Biochemist: The target is a DUF4488 domain-containing protein from Bacteroidota, possibly just one domain of it: MTKLKTILILLVLMLGLQQSYSQVYKFQTTGFSVLEKDSKGKWGKWSDLANVNLIVTLDTNKNRIVVYSQEIQLYEIVNYEDKQESDSDEIYPFTCTDVDGEKFTISIITRKNQSNRKQMYINQKNTIIVYNIVNFIEKEDK

The starting binder is a nanobody, numbered sequentially along its chain: DVQLQESGGGLVQAGGSLRLSCAASGSDLDTFLAGWWRQAPGKEREFVARILGKDDIALADSVKGRFTISIDSAENTLALQMNRLKPEDTAVYYCFAILDELYWGQGTQVTVSS

The two are predicted to dock like this:
């Protein structure tokens, strides 16, 4: 009796703590484009926009941004930079690391004056990737 | 390595003007996102202005109509023209750039006297 009540109390506390400390934000990509440096170190041209439908998560509990491509892109967040807010847009920048420990930035931009269109920029030393994203609408199972 | 160096701060009377400059080495400022933050004593940092690429500009509401941001790609410098300065604009102004990493300048003091 006492042990079961103790276990139930611990389970409720663990669930409450999880609810208090984390959010997972989900997006779906609609397209992407890539900008690469040329052989002289100058930025080239953006590639043609390609359609792509991937799930992206921002997990503030695990400090990760994940793009669920066939080869999963996992980005560790090392700093949540201050939000930039204006009438025209809202920018959430993140300092991240790749698997080799190199720092790079990810920026999630909402274009308020373009019907809240969202983009996710992944800025690495020689490459910039942009994803067009929308909020993920998950169908509820019955 | 990327370095950002601010200049142009100082003491100015209310209603006056200052032009801040930020010179970059090690990377091109017009690649992605660059701008200015400021911090008054005892307050949190406040976004001031940013430019994305060469001409996609946003300013905080508190400085709209008074401040102008621009970038000189040839000189690799970012400028903040501050007009009609108020005592409330007194702060350390920091240049920043979001490139591969987030880079900050050392800050330059702007003091606006009544």
């Amino acid at each position: 009796m006492t042990k079961l009540k103790t276990i139930l109390i611990l389970l409720v506390l663990m669930l409450g703590l999880q609810q208090s400390y984390s959010q997972v934000y989900k997006f779906q990509t609609t397209g992407f484009s890539v900008l690469e440096k040329d052989s002289k170190g100058k930025w080239g041209k953006w590639s043609d926009l390609a359609n792509v439908n991937l799930i992206v998560t921002l997990d503030t509990n695990k400090n990760r941004i994940v793009v669920y491509s066939q080869e999963i892109q996992l980005y560790e967040i090392v700093n949540y930079e201050d939000k930039q807010e204006s009438d025209s847009d809202e920018i959430y920048p993140f300092t991240c690391t790749d698997v080799d420990g190199e720092k790079f930035t990810i920026s999630i931009i909402t274009r308020k004056n373009q019907s809240n269109r969202k983009q996710m920029y992944i800025n690495q030393k020689n490459t910039i990737i942009v994803y067009n994203i929308v909020n993920f609408i998950e169908k509820e199972d019955k | 390595d990327v370095q950002l160096q601010e200049s142009g701060g100082g003491l100015v009377q209310a209603g006056g003007s200052l032009r801040l400059s930020c010179a970059a080495s090690g990377s091109d400022l017009d690649t992605f996102l660059a701008g200015w933050w400021r911090q008054a004593p005892g307050k949190e940092r406040e976004f001031v202005a940013r430019i994305l690429g060469k001409d996609d500009i946003a300013l905080a509401d508190s400085v709209k109509g008074r401040f102008t941001i621009s970038i000189d790609s040839a000189e690799n410098t970012l400028a903040l023209q501050m007009n009609r300065l108020k005592p409330e604009d007194t702060a350390v102004y920091y240049c920043f750039a979001i490139l591969d990493e987030l880079y900050w300048g050392q800050g330059t003091q702007v003091t606006v006297s009544s």

Where do they meet?

Structural biologist: On target strands bearing Ile91, Pro93, Thr105, Ile109, Arg111, Tyr121 and Asn123, and on loops bearing Trp43 and Gln84. All structures and outcomes here come from computational prediction, not measurement.

Biochemist: With Leu52 to Phe in CDR2, does the nanobody bind more tightly?

Structural biologist: No, far less tightly, the prediction says. Leucine only grazes target Arg111. The ring reaches target Tyr121, but binder Leu99 loses its backbone hydrogen bond to target Thr105, so the bulk may disturb the fit elsewhere.

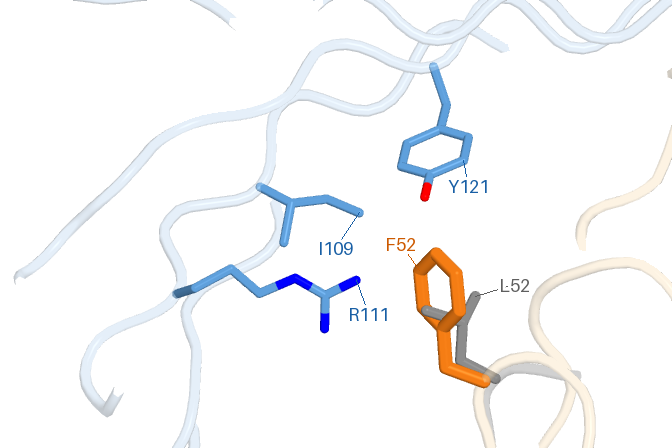
Leu52 to Phe near target Ile109, Arg111 and Tyr121, with the old side chain gray, the new orange and the target's residues blue. The close-ups each come from a single predicted structure, whose polar contacts are dashed; a bond that most other predictions lack is treated as absent in the text.

Biochemist: True or false: Phe32 to Trp in CDR1, with Glu101 to Asn in CDR3, makes a weaker binder.

Structural biologist: True, much weaker in the prediction. Phe32 originally lies against target Ser107, Tyr121 and Asn123, and Glu101 against target Lys103. The variant cannot be placed reliably, and neither substitution can be singled out.

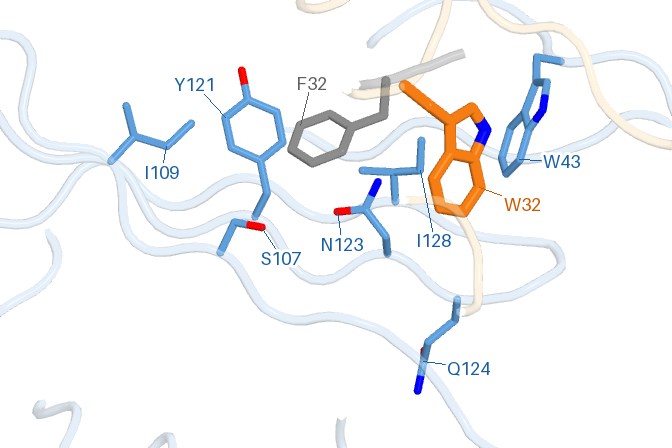
Phe32 to Trp near target Ser107, Tyr121 and Asn123.

Biochemist: Glu101 to Gly alone would impair recognition. True?

Structural biologist: Not true; predicted recognition improves, and this becomes the parent sequence. Glycine gives up target Lys103 and just brushes Thr105. Binder Phe32 gains target Ile109, though Thr31 loses its hydrogen bond to target Trp43 and some framework packing goes. Perhaps a more flexible CDR3 settles better.

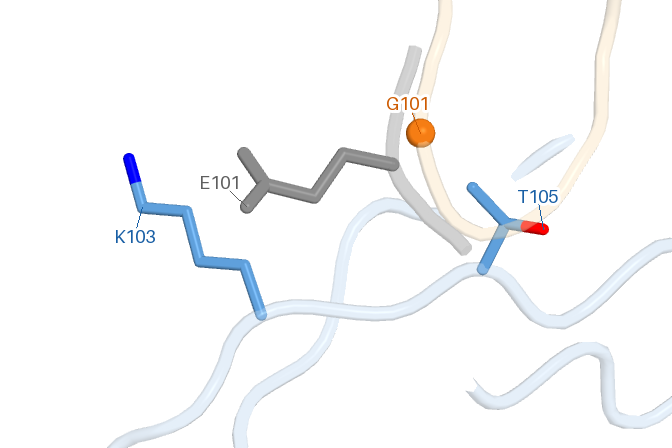
Glu101 to Gly near target Lys103 and Thr105.

Biochemist: Does Ile98 to Leu in CDR3 tighten binding over that parent sequence?

Structural biologist: No, predicted binding loosens. Both isomers rest on target Pro93 and Thr105, and binder Leu33 even gains target Ile91. The contacts don't explain it, though isoleucine's branching may fit better.

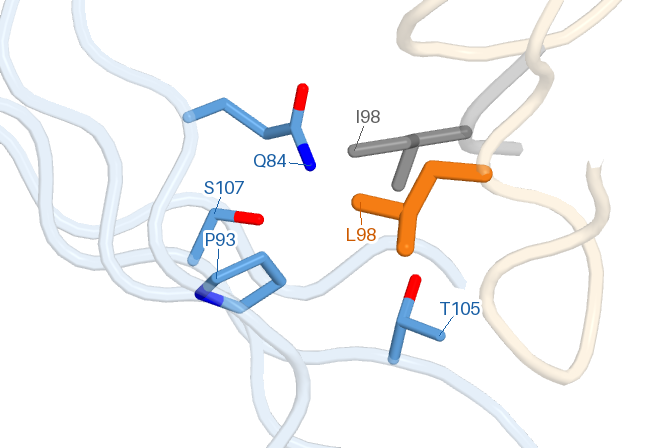
Ile98 to Leu near target Pro93 and Thr105.

Biochemist: True or false: Phe96 to Thr with Ile98 to Val, both in CDR3, weakens binding.

Structural biologist: True, with a large predicted loss. Position 96 leaves target Gln84, and valine keeps Thr105 but loses Pro93. Binder Leu99's hydrogen bond also goes. Both side chains shrink, plausibly leaving gaps.

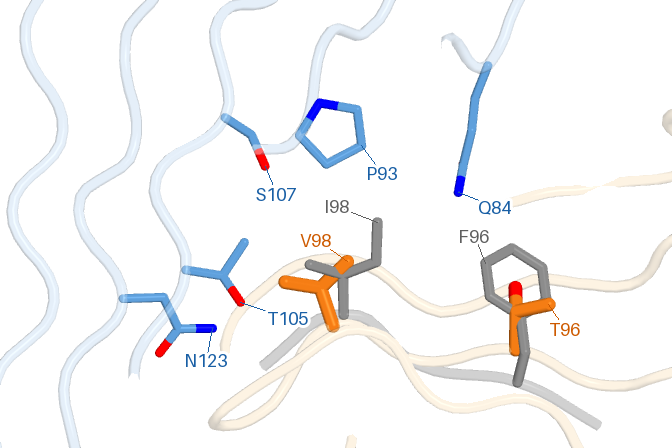
Phe96 to Thr and Ile98 to Val near target Gln84, Pro93 and Thr105.

Biochemist: Leu52 to Phe, now alongside Gly101, would impair recognition. True?

Structural biologist: True, predicted recognition suffers badly. Leucine skims target Ile109 and Arg111, while the ring presses on Ile109 and Tyr121. Despite gains elsewhere, binder Phe32 loses target Ser107, Ile109 and Tyr121, suggesting that the two rings compete for one surface.

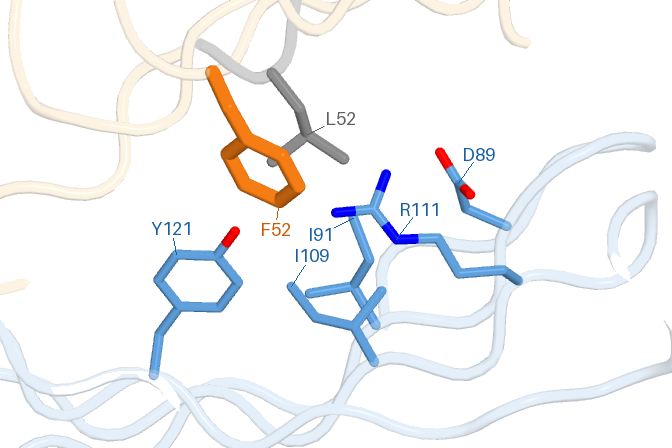
Leu52 to Phe near target Ile109, Arg111 and Tyr121.

Biochemist: Does Leu99 to Phe in CDR3 bind more tightly?

Structural biologist: No, it is predicted to bind much less tightly. Leucine's backbone hydrogen bond to target Thr105 gives way to glancing contact with Thr105 and Asn123. A side chain can apparently matter by positioning its backbone.

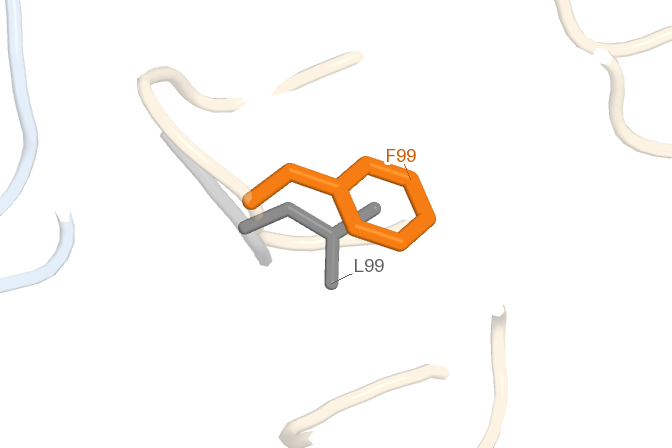
Leu99 to Phe, with no target residue close enough to draw.

Biochemist: True or false: Asp100 to Tyr with Leu102 to Arg, in CDR3, makes a weaker binder.

Structural biologist: True, far weaker as modelled. In the parent sequence, Asp100 contacts target Gln124 and Leu102 contacts target Glu81. Arginine might seem a natural partner for that glutamate, but no dependable arrangement emerges, and either substitution could be responsible.

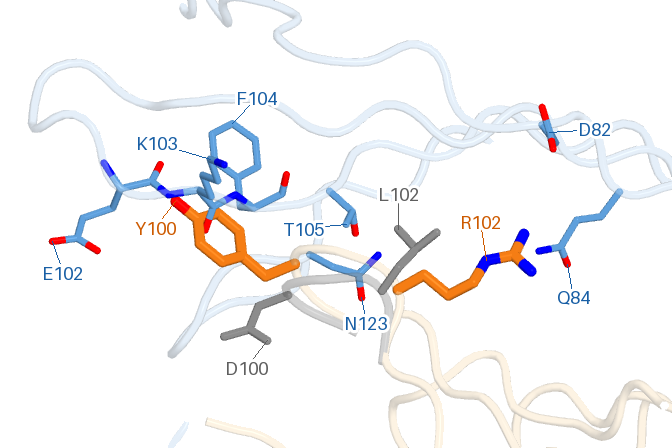
Asp100 to Tyr and Leu102 to Arg, laid onto the earlier design's pose, near target Gln84, Lys103 and Thr105.

Biochemist: Asp28 to Leu with Phe32 to Val, in CDR1, would impair recognition. True?

Structural biologist: True, severely in the prediction. Position 28 loses target Trp43. Valine retains only a light touch on target Asn123 out of Phe32's broad footprint, and the nanobody shifts. Losing the ring is a plausible cause, but this trial doesn't isolate it.

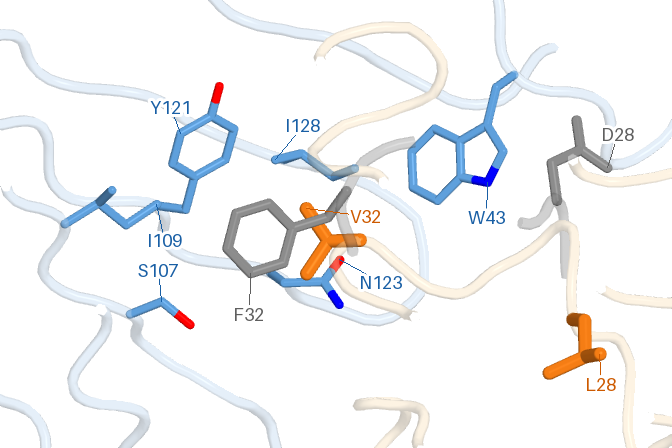
Asp28 to Leu and Phe32 to Val near target Trp43, Tyr121 and Asn123.

Biochemist: Does Ala34 to Val in CDR1 give tighter binding?

Structural biologist: No, predicted binding is far looser. Neither residue touches the target consistently, yet the nanobody moves. The extra bulk may disturb its own packing.

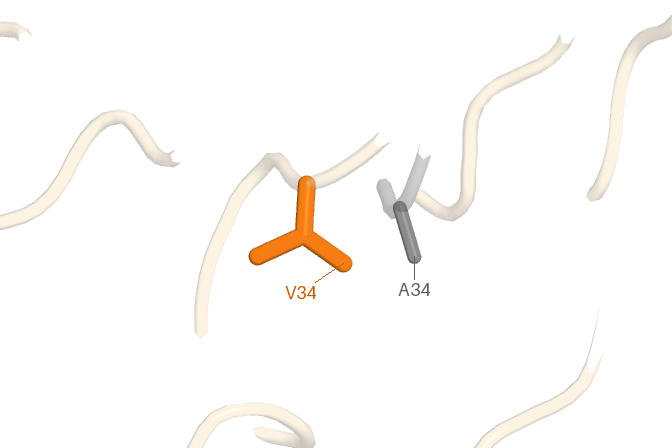
Ala34 to Val, with no target residue close enough to draw.

Biochemist: True or false: Asp100 to Gly weakens the binder.

Structural biologist: True, the computed weakening is large. Position 100 trades target Gln124 for backbone hydrogen bonds with Thr105. However, binder Leu99 loses its own bond to Thr105, and Ile98 leaves target Pro93. Adjacent glycines may make the loop too slack.

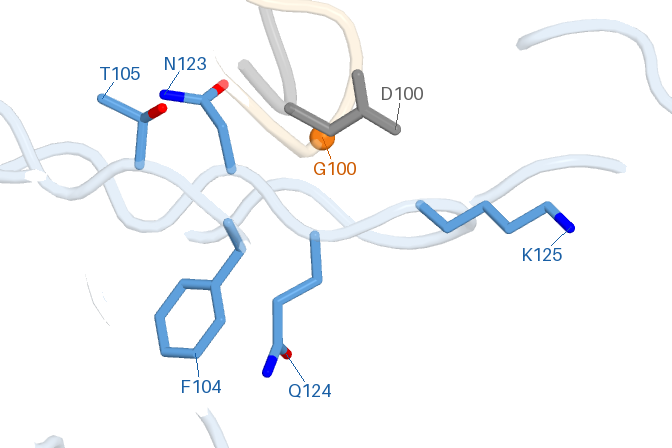
Asp100 to Gly near target Thr105 and Gln124.

Biochemist: Phe32 to Trp on its own would impair recognition. True?

Structural biologist: True, predicted recognition declines. Tryptophan keeps target Asn123 but loses Ser107, Ile109 and Tyr121. The larger ring seems unable to sit where phenylalanine does.

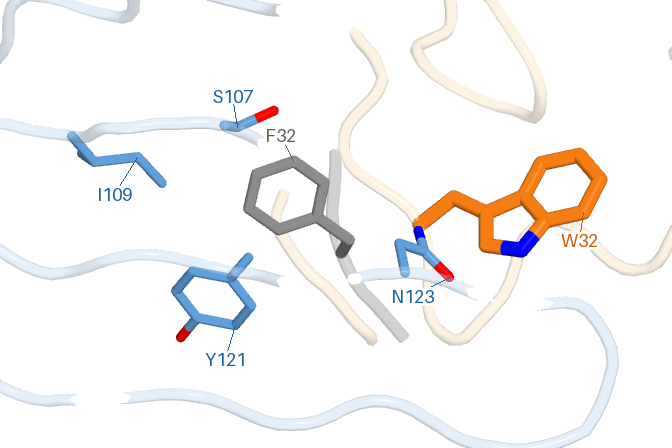
Phe32 to Trp near target Ser107, Ile109, Tyr121 and Asn123.

Biochemist: Does Leu52 to Phe with Ile98 to Thr bind more tightly?

Structural biologist: No, far less tightly by prediction. The variant has no trustworthy placement, so its contacts are unknown. It combines a ring already unfavorable near target Ile109 with a smaller, polar residue where isoleucine covers target Pro93 and Thr105.

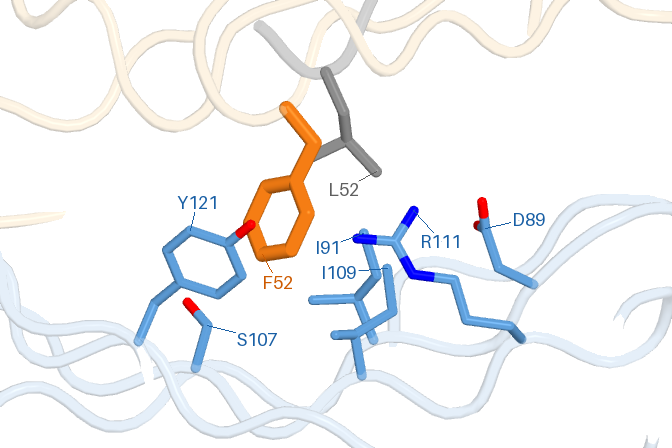
Leu52 to Phe near target Ile109, Arg111 and Tyr121.

Biochemist: True or false: Arg50 to His in CDR2 makes a weaker binder.

Structural biologist: True, much weaker in the model. Arginine forms a salt bridge with target Asp89 and a hydrogen bond with Ser88. Histidine, shorter and mostly uncharged, probably cannot replace these, and the complex becomes uncertain.

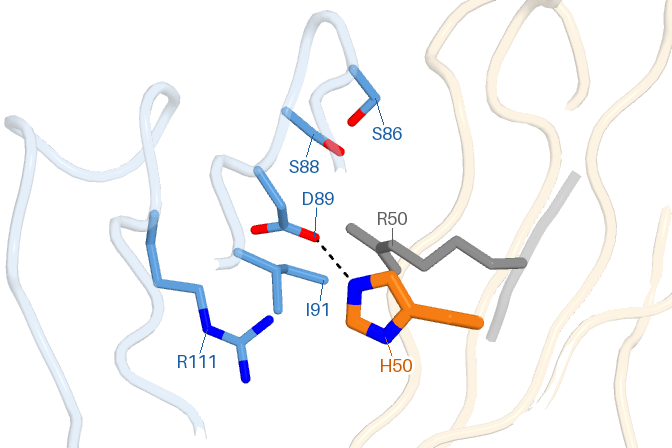
Arg50 to His near target Ser88 and Asp89.

Biochemist: Ser27 to Gly in CDR1 would impair recognition. True?

Structural biologist: True, modelled recognition worsens. Neither residue holds a lasting contact with the target, so the contacts offer no explanation.

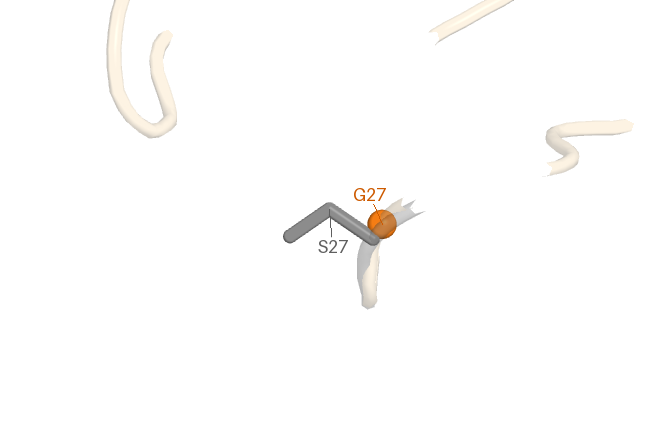
Ser27 to Gly, with the old binder laid onto the new pose and no target residue close enough to draw.

Biochemist: Does Arg50 to Lys with Asp100 to Lys tighten binding?

Structural biologist: No, predicted binding falls sharply, with no convincing placement. Lysine keeps the charge facing target Asp89 but lacks arginine's broad hydrogen-bonding group. Position 100, beside target Gln124, reverses charge. Either could matter.

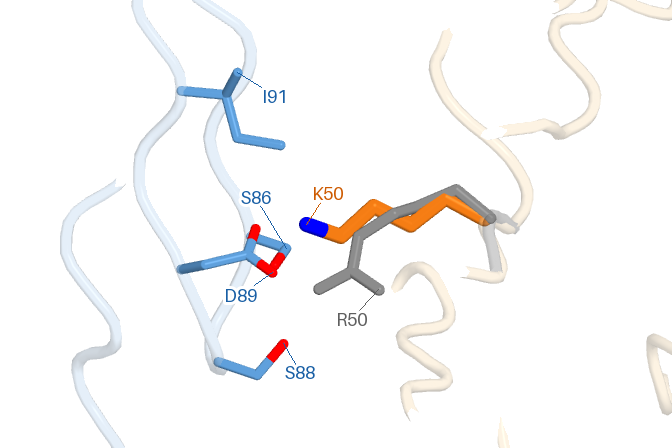
Arg50 to Lys, laid onto the earlier design's pose, near target Ser88 and Asp89.

Biochemist: True or false: Thr31 to Val in CDR1, with Gly53 to Ile in CDR2, weakens binding.

Structural biologist: False, predicted binding strengthens, and both are carried forward. Valine stays against target Trp43 while giving up threonine's contact with Ile128. Isoleucine reaches target Trp46 and Tyr121, where glycine has no consistent contact. Covering aromatic surface with nonpolar side chains plausibly helps, though their separate contributions are unknown.

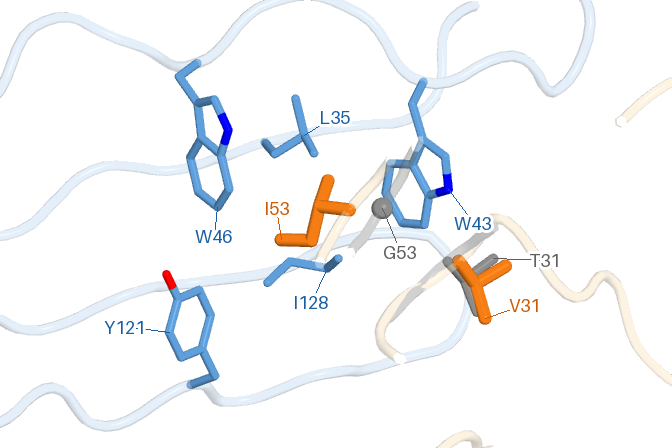
Thr31 to Val and Gly53 to Ile, with the old binder laid onto the new pose, near target Trp43, Trp46 and Tyr121.

Biochemist: Which design comes out best overall?

Structural biologist: That one, combining Thr31 to Val, Gly53 to Ile and Glu101 to Gly. Its interface is confidently modelled, and its predicted binding is far better than at the start.

The final sequence is: DVQLQESGGGLVQAGGSLRLSCAASGSDLDVFLAGWWRQAPGKEREFVARILIKDDIALADSVKGRFTISIDSAENTLALQMNRLKPEDTAVYYCFAILDGLYWGQGTQVTVSS

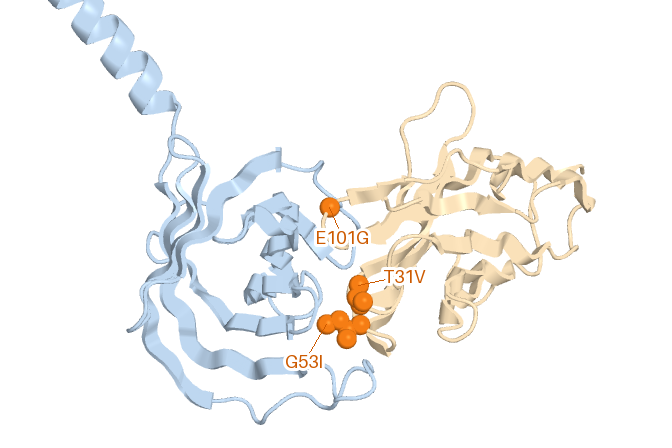
The final complex, with the target pale blue, the binder pale orange and side chains that differ from the start as orange spheres.

Biochemist: So what does this target want?

Structural biologist: The predictions favor close-fitting nonpolar side chains: binder Phe32 against target Ser107, Tyr121 and Asn123, Leu52 beside Tyr121, and, as a pair, Val31 and Ile53 against target Trp43 and Trp46. In CDR3 they favor Ile98 on target Pro93 and Thr105, Leu99 with its backbone bonded to target Thr105 and Asn123, and glycine at 101. Binder Arg50 supplies a long, positive partner for target Asp89. Binder Phe96 on target Gln84 and Asp56 pairing with target Arg111 also contribute contacts, though neither is varied alone.

They disfavor larger side chains at binder positions 32, 34, 52 and 99, leucine at 98, histidine at 50, and glycine at 27 or 100. A new contact appears to be worth little when it displaces Phe32 or the CDR3 backbone.